# Editing an antibody against SUMO

The starting design is an antibody Fv that lies across a helix and a neighbouring strand of its target, the small ubiquitin-related modifier (SUMO). Structures and binding effects alike are computed from models of the interface, not measured.

Target: NDHINLKVVGQDGSEVQFKIKRHTPLSKLMKAYCEHQGLPMRQITFQFDGQPINETDTPAQLEMEDEDTIDVFQQQTRGVY

Starting design: VH: EVQLQESGPSLVKPSQTLSLTCSVTGDSDPDKLYSWIRKFPGNKLEYMGYILDTIAMHYHPSLKSRISITRDTSKNQYYLQLNSVTTEDTATYYCARFPFEYWGQGTSVTVSS VL: DIVLTQSPATLSVTPGDSVSLSCRASQSVSNKLHWYQQKSHESPRLLIKYTNTLESGIPSRFSGSGSGTDFTLSINSVETEDFGMYFCQQTGGANTTFGGGTKLEIK

The predicted pose of the binder on its target:
């Protein structure tokens, strides 16, 4: 009960699952996802229930439950930043 | 330079828990991803999962119900626990650091009565 | 999971030959395809990362190419130390997967 499993779903339908403590900032999960996928974090938005996840949000604060889904969207911008 | 070494039992009985340790020297960076990979007889490699620091973990779905990967920061060691093993878990187990330029030498585990 | 199919399964060559090893992915993995060498009783050794980036300390006779679903590892003038297993790995999909391997053996 100290940990929950969260699914991170990309726009291509891919799904990556993480086990994280309920009181850990989700920025740790977002960093791990981007590092493993080779994606630039600044070009990615993570959402839960249609709302952007902030760096300091925790699963407990967002009332996430086991097997909840986080959606990943790549922001298309002109040029590299 | 970074060195990884796996340790643990070479023989485990079916239905028991396999517990392995990955000892890391030369790297204490908590922002690196550490993974467990195993190689079955017949040269098939299976990615098992990874951990970032002590708080973000990913497990292959086929193992999710039986696997745990953890870290002890004071010893700079990473641990694999695999519950309810069967003979199909017989393999050489490796720890590695993403993007997998550093691998341990591997530890052979046989699951047999 | 994304399936990586390596071909051929076995490649028998004489030292000095140049060879190409194929890895095909069931879905696009962008450039996130890596190549490893593994000799008997040794751990895998990273050769090429992200399709075509040679890992430090790897001889320049190794090179990688491809994109999306079709990838190639090339060895120019095979040396006796090159015999062994070669695996491709993708990190672009939901779960990391490896190919079944190509055995490079002396003819």
């Amino acid at each position: 009960n100290d940990h929950i499993n969260l699914k991170v779903v990309g726009q291509d339908g891919s799904e990556v699952q993480f086990k994280i403590k309920r009181h850990t900032p989700l920025s740790k999960l977002m960093k791990a996802y981007c590092e493993h996928q080779g994606l630039p974090m600044r070009q990615i938005t993570f959402q839960f229930d249609g709302q952007p996840i902030n760096e300091t949000d925790t699963p407990a604060q967002l009332e996430m439950e086991d097997e909840d889904t986080i959606d990943v969207f790549q922001q298309q911008t002109r040029g590299v930043y | 330079e970074v060195q990884l070494q796996e340790s643990g039992p070479s023989l485990v009985k079916p239905s028991q828990t396999l517990s392995l340790t990955c000892s890391v020297t030369g790297d204490s960076d908590p922002d690196k991803l550490y993974s467990w990979i195993r190689k079955f007889p017949g040269n098939k490699l299976e990615y098992m999962g990874y951990i970032l620091d002590t708080i973000a973990m990913h497990y292959h779905p086929s193992l999710k119900s039986r696997i745990s990967i953890t870290r002890d920061t004071s010893k700079n060691q990473y641990y694999l626990q695999l519950n309810s093993v069967t003979t199909e878990d017989t393999a050489t187990y490796y720890c590695a650091r993403f993007p997998f330029e550093y691998w341990g030498q591997g530890t052979s585990v046989t699951v047999s009565s | 999971d994304i399936v990586l199919t390596q071909s051929p399964a076995t490649l028998s060559v004489t030292p000095g030959d140049s060879v190409s090893l194929s890895c095909r992915a069931s879905q696009s993995v962008s450039n996130k395809l890596h190549w490893y060498q593994q000799k008997s009783h040794e751990s895998p050794r990273l050769l090429i990362k992200y399709t075509n980036t040679l890992e430090s300390g790897i001889p320049s006779r190794f090179s990688g190419s491809g994109s999306g679903t079709d990838f190639t590892l090339s060895i120019n003038s095979v040396e006796t130390e090159d015999f062994g297993m070669y695996f491709c790995q993708q990190t672009g999909g939901a779960n990391t997967t490896f190919g079944g391997g190509t055995k490079l053996e002396i003819k």

Binder residues carry H: (heavy chain) or L: (light chain) and are numbered sequentially along each chain; unprefixed residues are the target's. CDR-H2 spans strand and helix, touching F18, K19, A32 and H36. H:D31 forms a salt bridge with K31, while the light chain hydrogen-bonds to Q37 at the helix's end.

## Round 1: H:A56V/L:K32R

Problem: H:A56 grazes K19, K28 and A32, and L:K32 hydrogen-bonds to the Q37 backbone. What happens to binding in the H:A56V/L:K32R variant?

Solution: It is predicted to go up, making this the running best. H:V56 forms a backbone hydrogen bond with K19, and L:R32 keeps the Q37 bond while resting against that residue. Valine's preference for extended backbones may suit the strand edge, though either edit could be responsible.

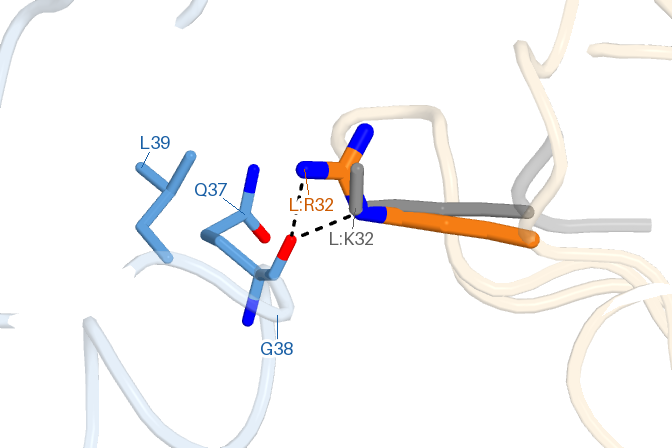
L:K32R near Q37, G38 and L39, with the old side chain gray, the new one orange and target residues blue. These views use one predicted model apiece and draw its polar contacts as dashes; the text goes by what most predictions agree on, which may be fewer bonds.

## Round 2: H:V56W/H:Y59W

Problem: H:V56 pairs with the K19 backbone, and H:Y59 lies against V16 and H36. If the binder carried H:V56W/H:Y59W, would it bind more strongly?

Solution: No, predicted binding weakens sharply, and no reliable placement emerges. Tryptophan may be too bulky at one or both sites.

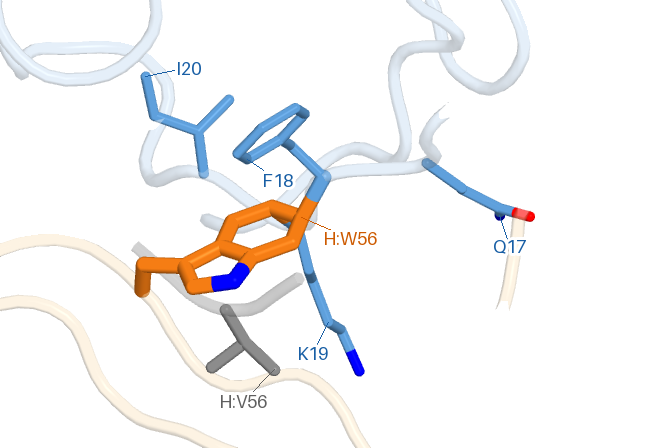
H:V56W beside Q17, F18, K19 and I20.

## Round 3: H:L33I/H:M57E

Problem: H:L33 touches A32, E35 and H36, while H:M57 leans on F18 and H36. Does H:L33I/H:M57E hurt binding?

Solution: Yes, badly, according to the prediction, which leaves the complex uncertain. Putting a charge against F18 is plausibly costly, although isoleucine's different branching could also matter.

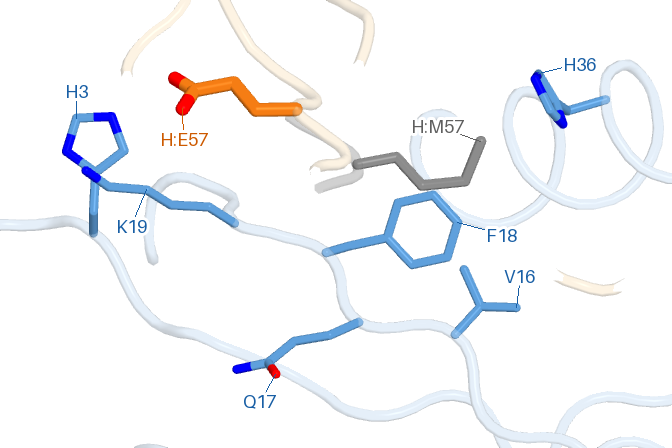
H:M57E with V16, Q17, F18, K19 and H36.

## Round 4: H:D31Q/H:D53E

Problem: H:D31 forms salt bridges with K28 and K31, and H:D53 with K28. Is this binder improved by H:D31Q/H:D53E?

Solution: It appears not; predicted binding worsens. H:E53 keeps its salt bridge, but neutral H:Q31 offers K31 only a hydrogen bond and close contact. Less negative charge beside these lysines may explain the loss.

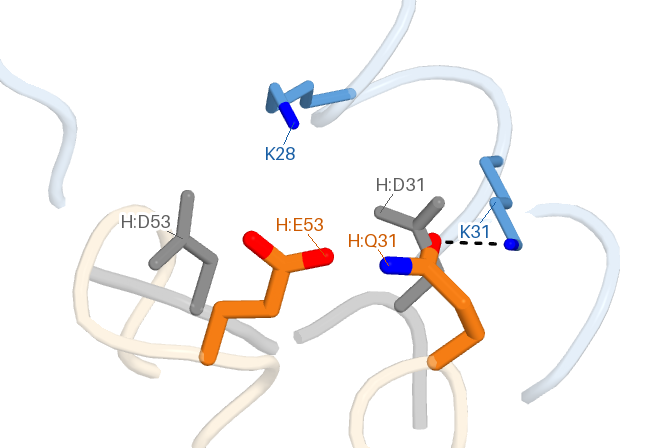
H:D31Q and H:D53E facing K28 and K31.

## Round 5: H:H58Y/L:Y50N

Problem: H:H58 just brushes Q17, as L:Y50 does E35. Which direction does binding move with H:H58Y/L:Y50N?

Solution: Downward, in the model. Both replacements remain marginal, H:Y58 near Q17 and K19, and L:N50 near Q37. The salt bridge from H:D31 to K28 and the contact between H:I55 and T24 disappear, perhaps with too little gained in return.

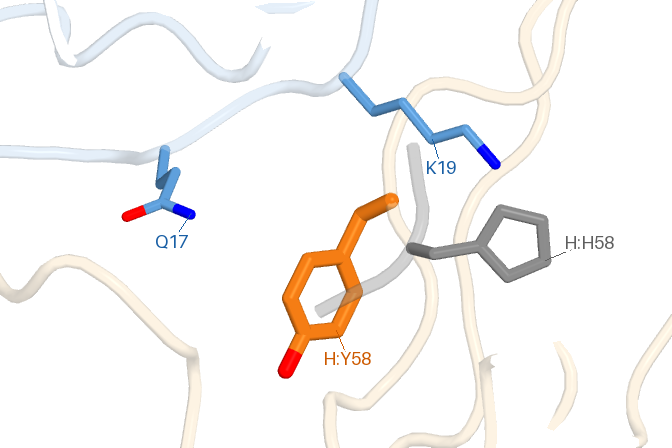
H:H58Y near Q17 and K19, with the old binder laid onto the new pose.

## Round 6: H:H58Q/L:A94G

Problem: H:H58 still skims Q17, and L:A94 hardly reaches E15. What happens to binding in the H:H58Q/L:A94G variant?

Solution: It likely goes up by a lot, and this becomes the running best. H:Q58 settles against V16 and makes a backbone hydrogen bond with Q17, while L:G94 has no lasting target contact. Better strand pairing may be the reason, but glycine could also help by relaxing CDR-L3.

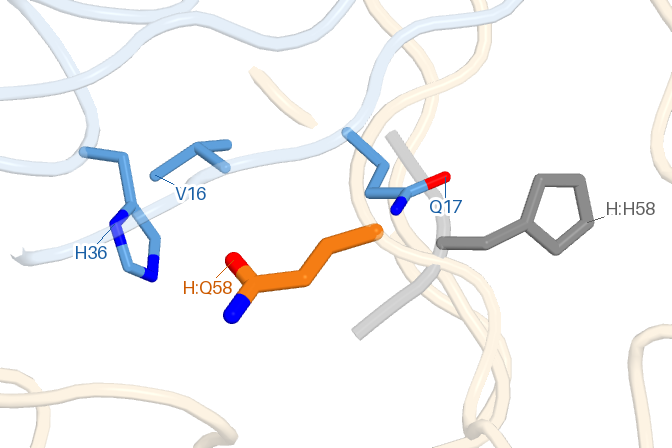
H:H58Q with V16, Q17 and H36.

## Round 7: H:F98H/L:T91L

Problem: H:F98 rests on E35 and H36, and L:T91 grazes H36. Would H:F98H/L:T91L strengthen binding?

Solution: No, it is expected to weaken instead. H:H98 keeps those contacts and adds a hydrogen bond to the E35 backbone, while L:L91 only skims H36 and Q37. The contacts do not explain the decline, though the site may prefer a less polar ring.

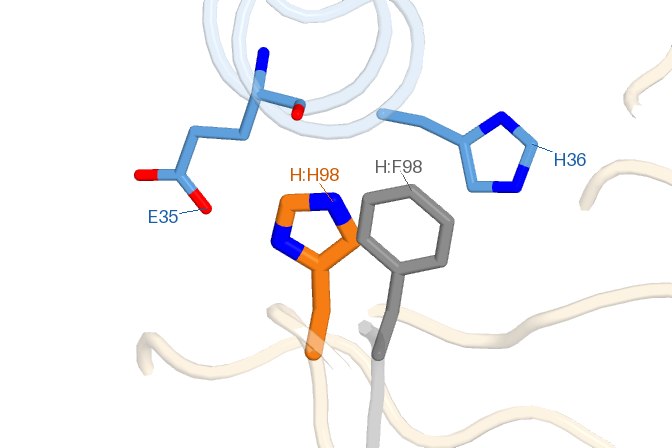
H:F98H against E35 and H36.

## Round 8: H:Q58Y/H:F98H

Problem: H:Q58 touches V16 and pairs with Q17, while H:F98 covers E35 and H36. Does H:Q58Y/H:F98H hurt binding?

Solution: Yes, the computed loss is large. The binder shifts, leaving H:Y58 only brushing Q17 and H:H98 against H36 without E35. The backbone bond to K19 passes from H:V56 to H:M57. Loosening both the strand and helix contacts may be the cost.

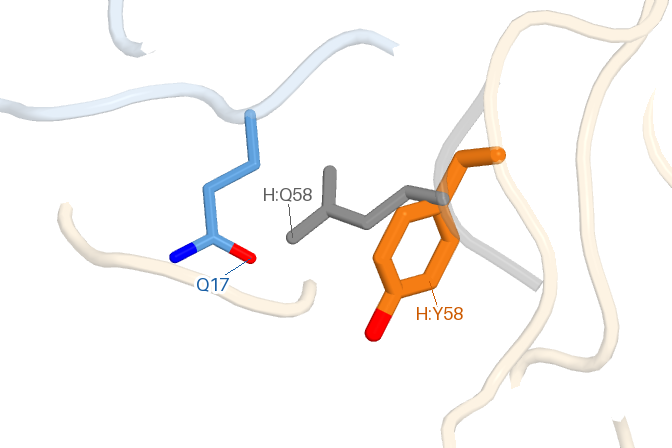
H:Q58Y near Q17, with the old binder laid onto the new pose.

## Round 9: H:L52D/L:R32S

Problem: H:L52 sits against K31 and A32, and L:R32 hydrogen-bonds to the Q37 backbone. Is this binder improved by H:L52D/L:R32S?

Solution: It appears not; predicted binding is much worse, with no trustworthy arrangement of the complex. Aspartate is probably a poor partner for nonpolar A32, and serine may be too short to reach the helix's end.

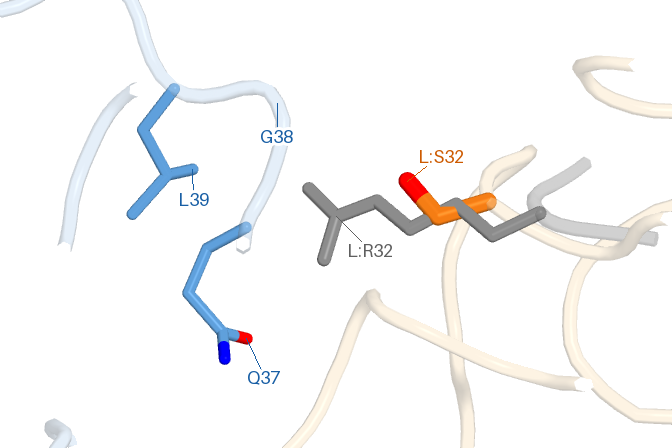
L:R32S near Q37, G38 and L39.

## Round 10: H:I55A/L:T91L

Problem: H:I55 nestles among I20, T24 and K28, while L:T91 lightly touches H36. Which direction does binding move with H:I55A/L:T91L?

Solution: Nowhere; the prediction stays about flat, and the running best stands. The binder shifts, with H:A55 keeping T24 and gaining a backbone hydrogen bond with K21, and L:L91 remaining peripheral. H:Y50 gains F18 and A32 as H:D31 loses its salt bridges, so gains and losses may cancel.

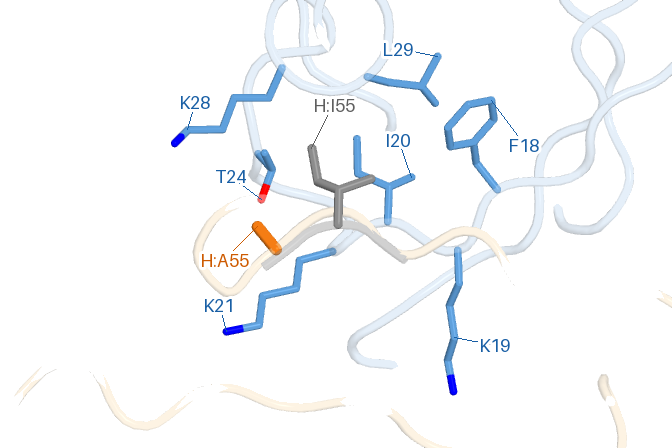
H:I55A with I20, K21, T24 and K28.

## Round 11: H:I55S/H:Q58Y

Problem: H:I55 contacts I20, T24 and K28, and H:Q58 holds V16 and the Q17 backbone. What happens to binding in the H:I55S/H:Q58Y variant?

Solution: It likely goes up, giving a new running best. H:S55 touches K21 and T24 and bonds backbone to backbone with K21. H:Y58 lies against V16, F18 and H36, and H:Y50 and H:V56 also gain F18, although H:D31 loses its salt bridges.

Tyrosine at H:58 made little contact in rounds 5 and 8, both beside H:I55. A smaller residue at H:55 may let the loop settle so that the ring fits.

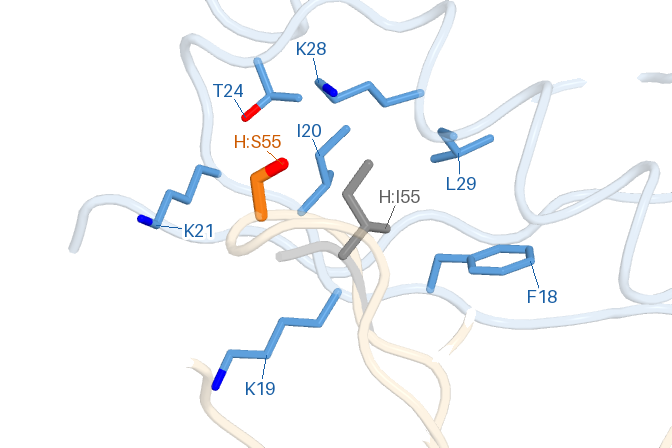
H:I55S with I20, K21, T24 and K28.

## Round 12: H:Y50R/L:G92S

Problem: H:Y50 presses on F18 and H36 and hydrogen-bonds to H36, while L:G92 grazes Q37. Would H:Y50R/L:G92S make binding stronger?

Solution: No, it is predicted to weaken greatly, and the binder's position becomes uncertain. Arginine may bring unwelcome charge into an aromatic cluster, or CDR-L3 may need its glycine.

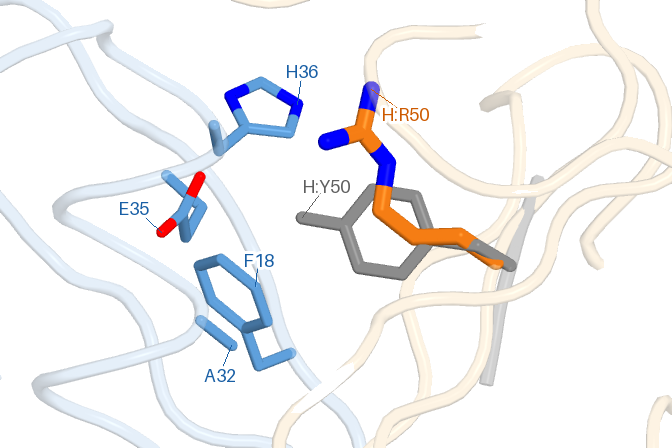
H:Y50R among F18, A32, E35 and H36.

## Round 13: H:Y50H/H:Y58F

Problem: H:Y50 touches F18 and bonds to H36, and H:Y58 spans V16, F18 and H36. Does H:Y50H/H:Y58F hurt binding?

Solution: Yes, severely in the model. H:F58 keeps the same partners, but H:H50 loses F18 and the hydrogen bond while still touching H36. H36 also trades its bond with L:G94 for one with L:T96. This points toward the smaller ring at H:50, without clearing the lost hydroxyl at H:58.

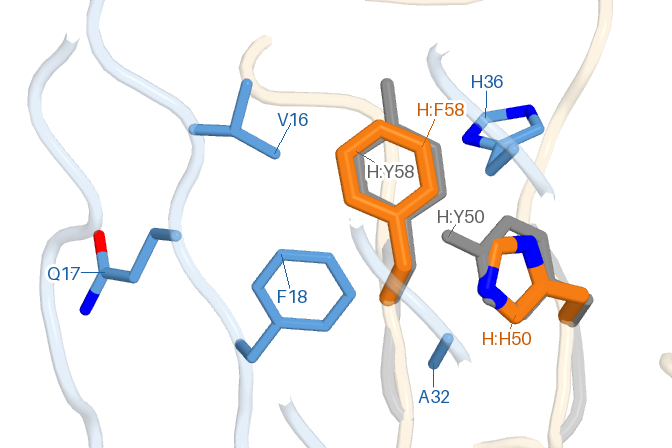
H:Y58F and H:Y50H with V16, F18, A32 and H36.

## Round 14: H:D31S/H:Y50M

Problem: H:D31 rests against K31, and H:Y50 links F18 and H36. Is this binder improved by H:D31S/H:Y50M?

Solution: It appears not; computed binding falls. H:S31 scarcely reaches K31, and H:M50 touches F18 and A32 but gives up H36. Methionine seems to supply tyrosine's nonpolar contact without its hydrogen bond, though the lost charge at H:31 may contribute.

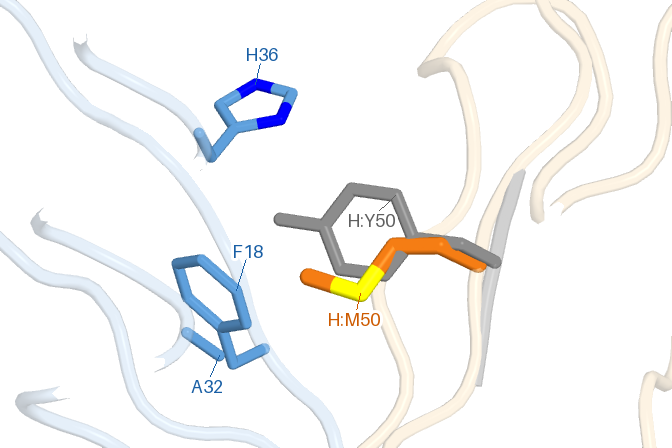
H:Y50M near F18, A32 and H36.

## Round 15: H:L52A/L:R32D

Problem: H:L52 lies on K28 and A32, and L:R32 now touches G38 and hydrogen-bonds to its backbone. Which direction does binding move with H:L52A/L:R32D?

Solution: Steeply downward, by prediction. H:A52 only grazes A32, L:D32 only grazes Q37, and L:G94 loses its bond to Q37. Both side chains are probably too short, and aspartate is ill suited to the backbone carbonyls exposed at a helix's end.

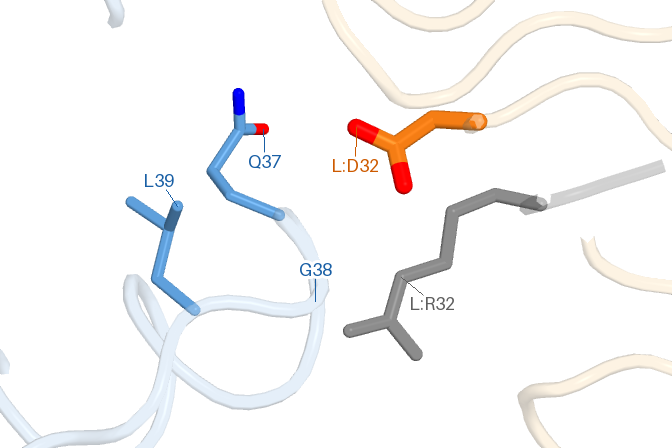
L:R32D near Q37, G38 and L39.

## The final design

The best design comes from round 11 and differs from the start by H:I55S/H:A56V/H:H58Y/L:K32R/L:A94G. Its interface is modelled with confidence, and its predicted binding is far better than the start's.

Final design: VH: EVQLQESGPSLVKPSQTLSLTCSVTGDSDPDKLYSWIRKFPGNKLEYMGYILDTSVMYYHPSLKSRISITRDTSKNQYYLQLNSVTTEDTATYYCARFPFEYWGQGTSVTVSS VL: DIVLTQSPATLSVTPGDSVSLSCRASQSVSNRLHWYQQKSHESPRLLIKYTNTLESGIPSRFSGSGSGTDFTLSINSVETEDFGMYFCQQTGGGNTTFGGGTKLEIK

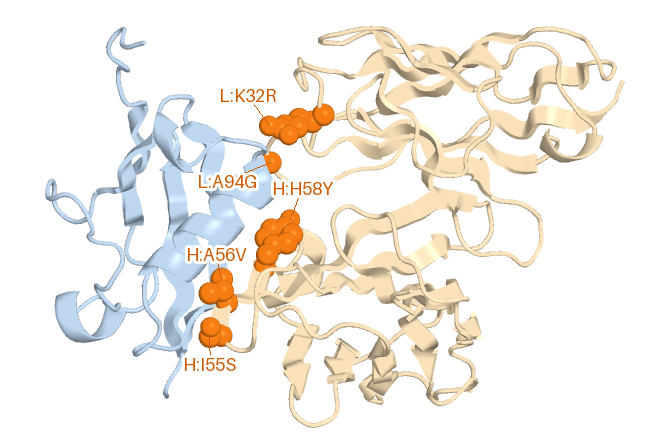
The whole final complex, with the target pale blue, the binder pale orange and side chains that differ from the start as orange spheres.

## What this target wants

Because the edits came in pairs, preferences at single positions are inferences. The predictions favor aromatic contact with F18 and H36: tyrosine at H:50, which also hydrogen-bonds to H36, and tyrosine at H:58 when accompanied by a small residue such as serine at H:55. They favor CDR-H2 running along the target's strand, with the H:S55 and H:M57 backbones bonded to K21 and K19, and compact, nonpolar H:V56 tucked against F18, I20, K28 and L29.

Along the helix, they favor leucine at H:52 over A32 and an acidic H:53 beside K28. Aspartate at H:31 is worth keeping, though its salt bridges appear dispensable. At the helix's end, they favor a long hydrogen-bond donor, L:R32, reaching G38, and glycine at L:94, whose backbone bonds to H36 and Q37.

The predictions discourage replacing H:Y50, adding charge at H:52 or H:57, shortening H:L52 or L:R32, and introducing tryptophan at H:56 and H:59 or histidine at H:98.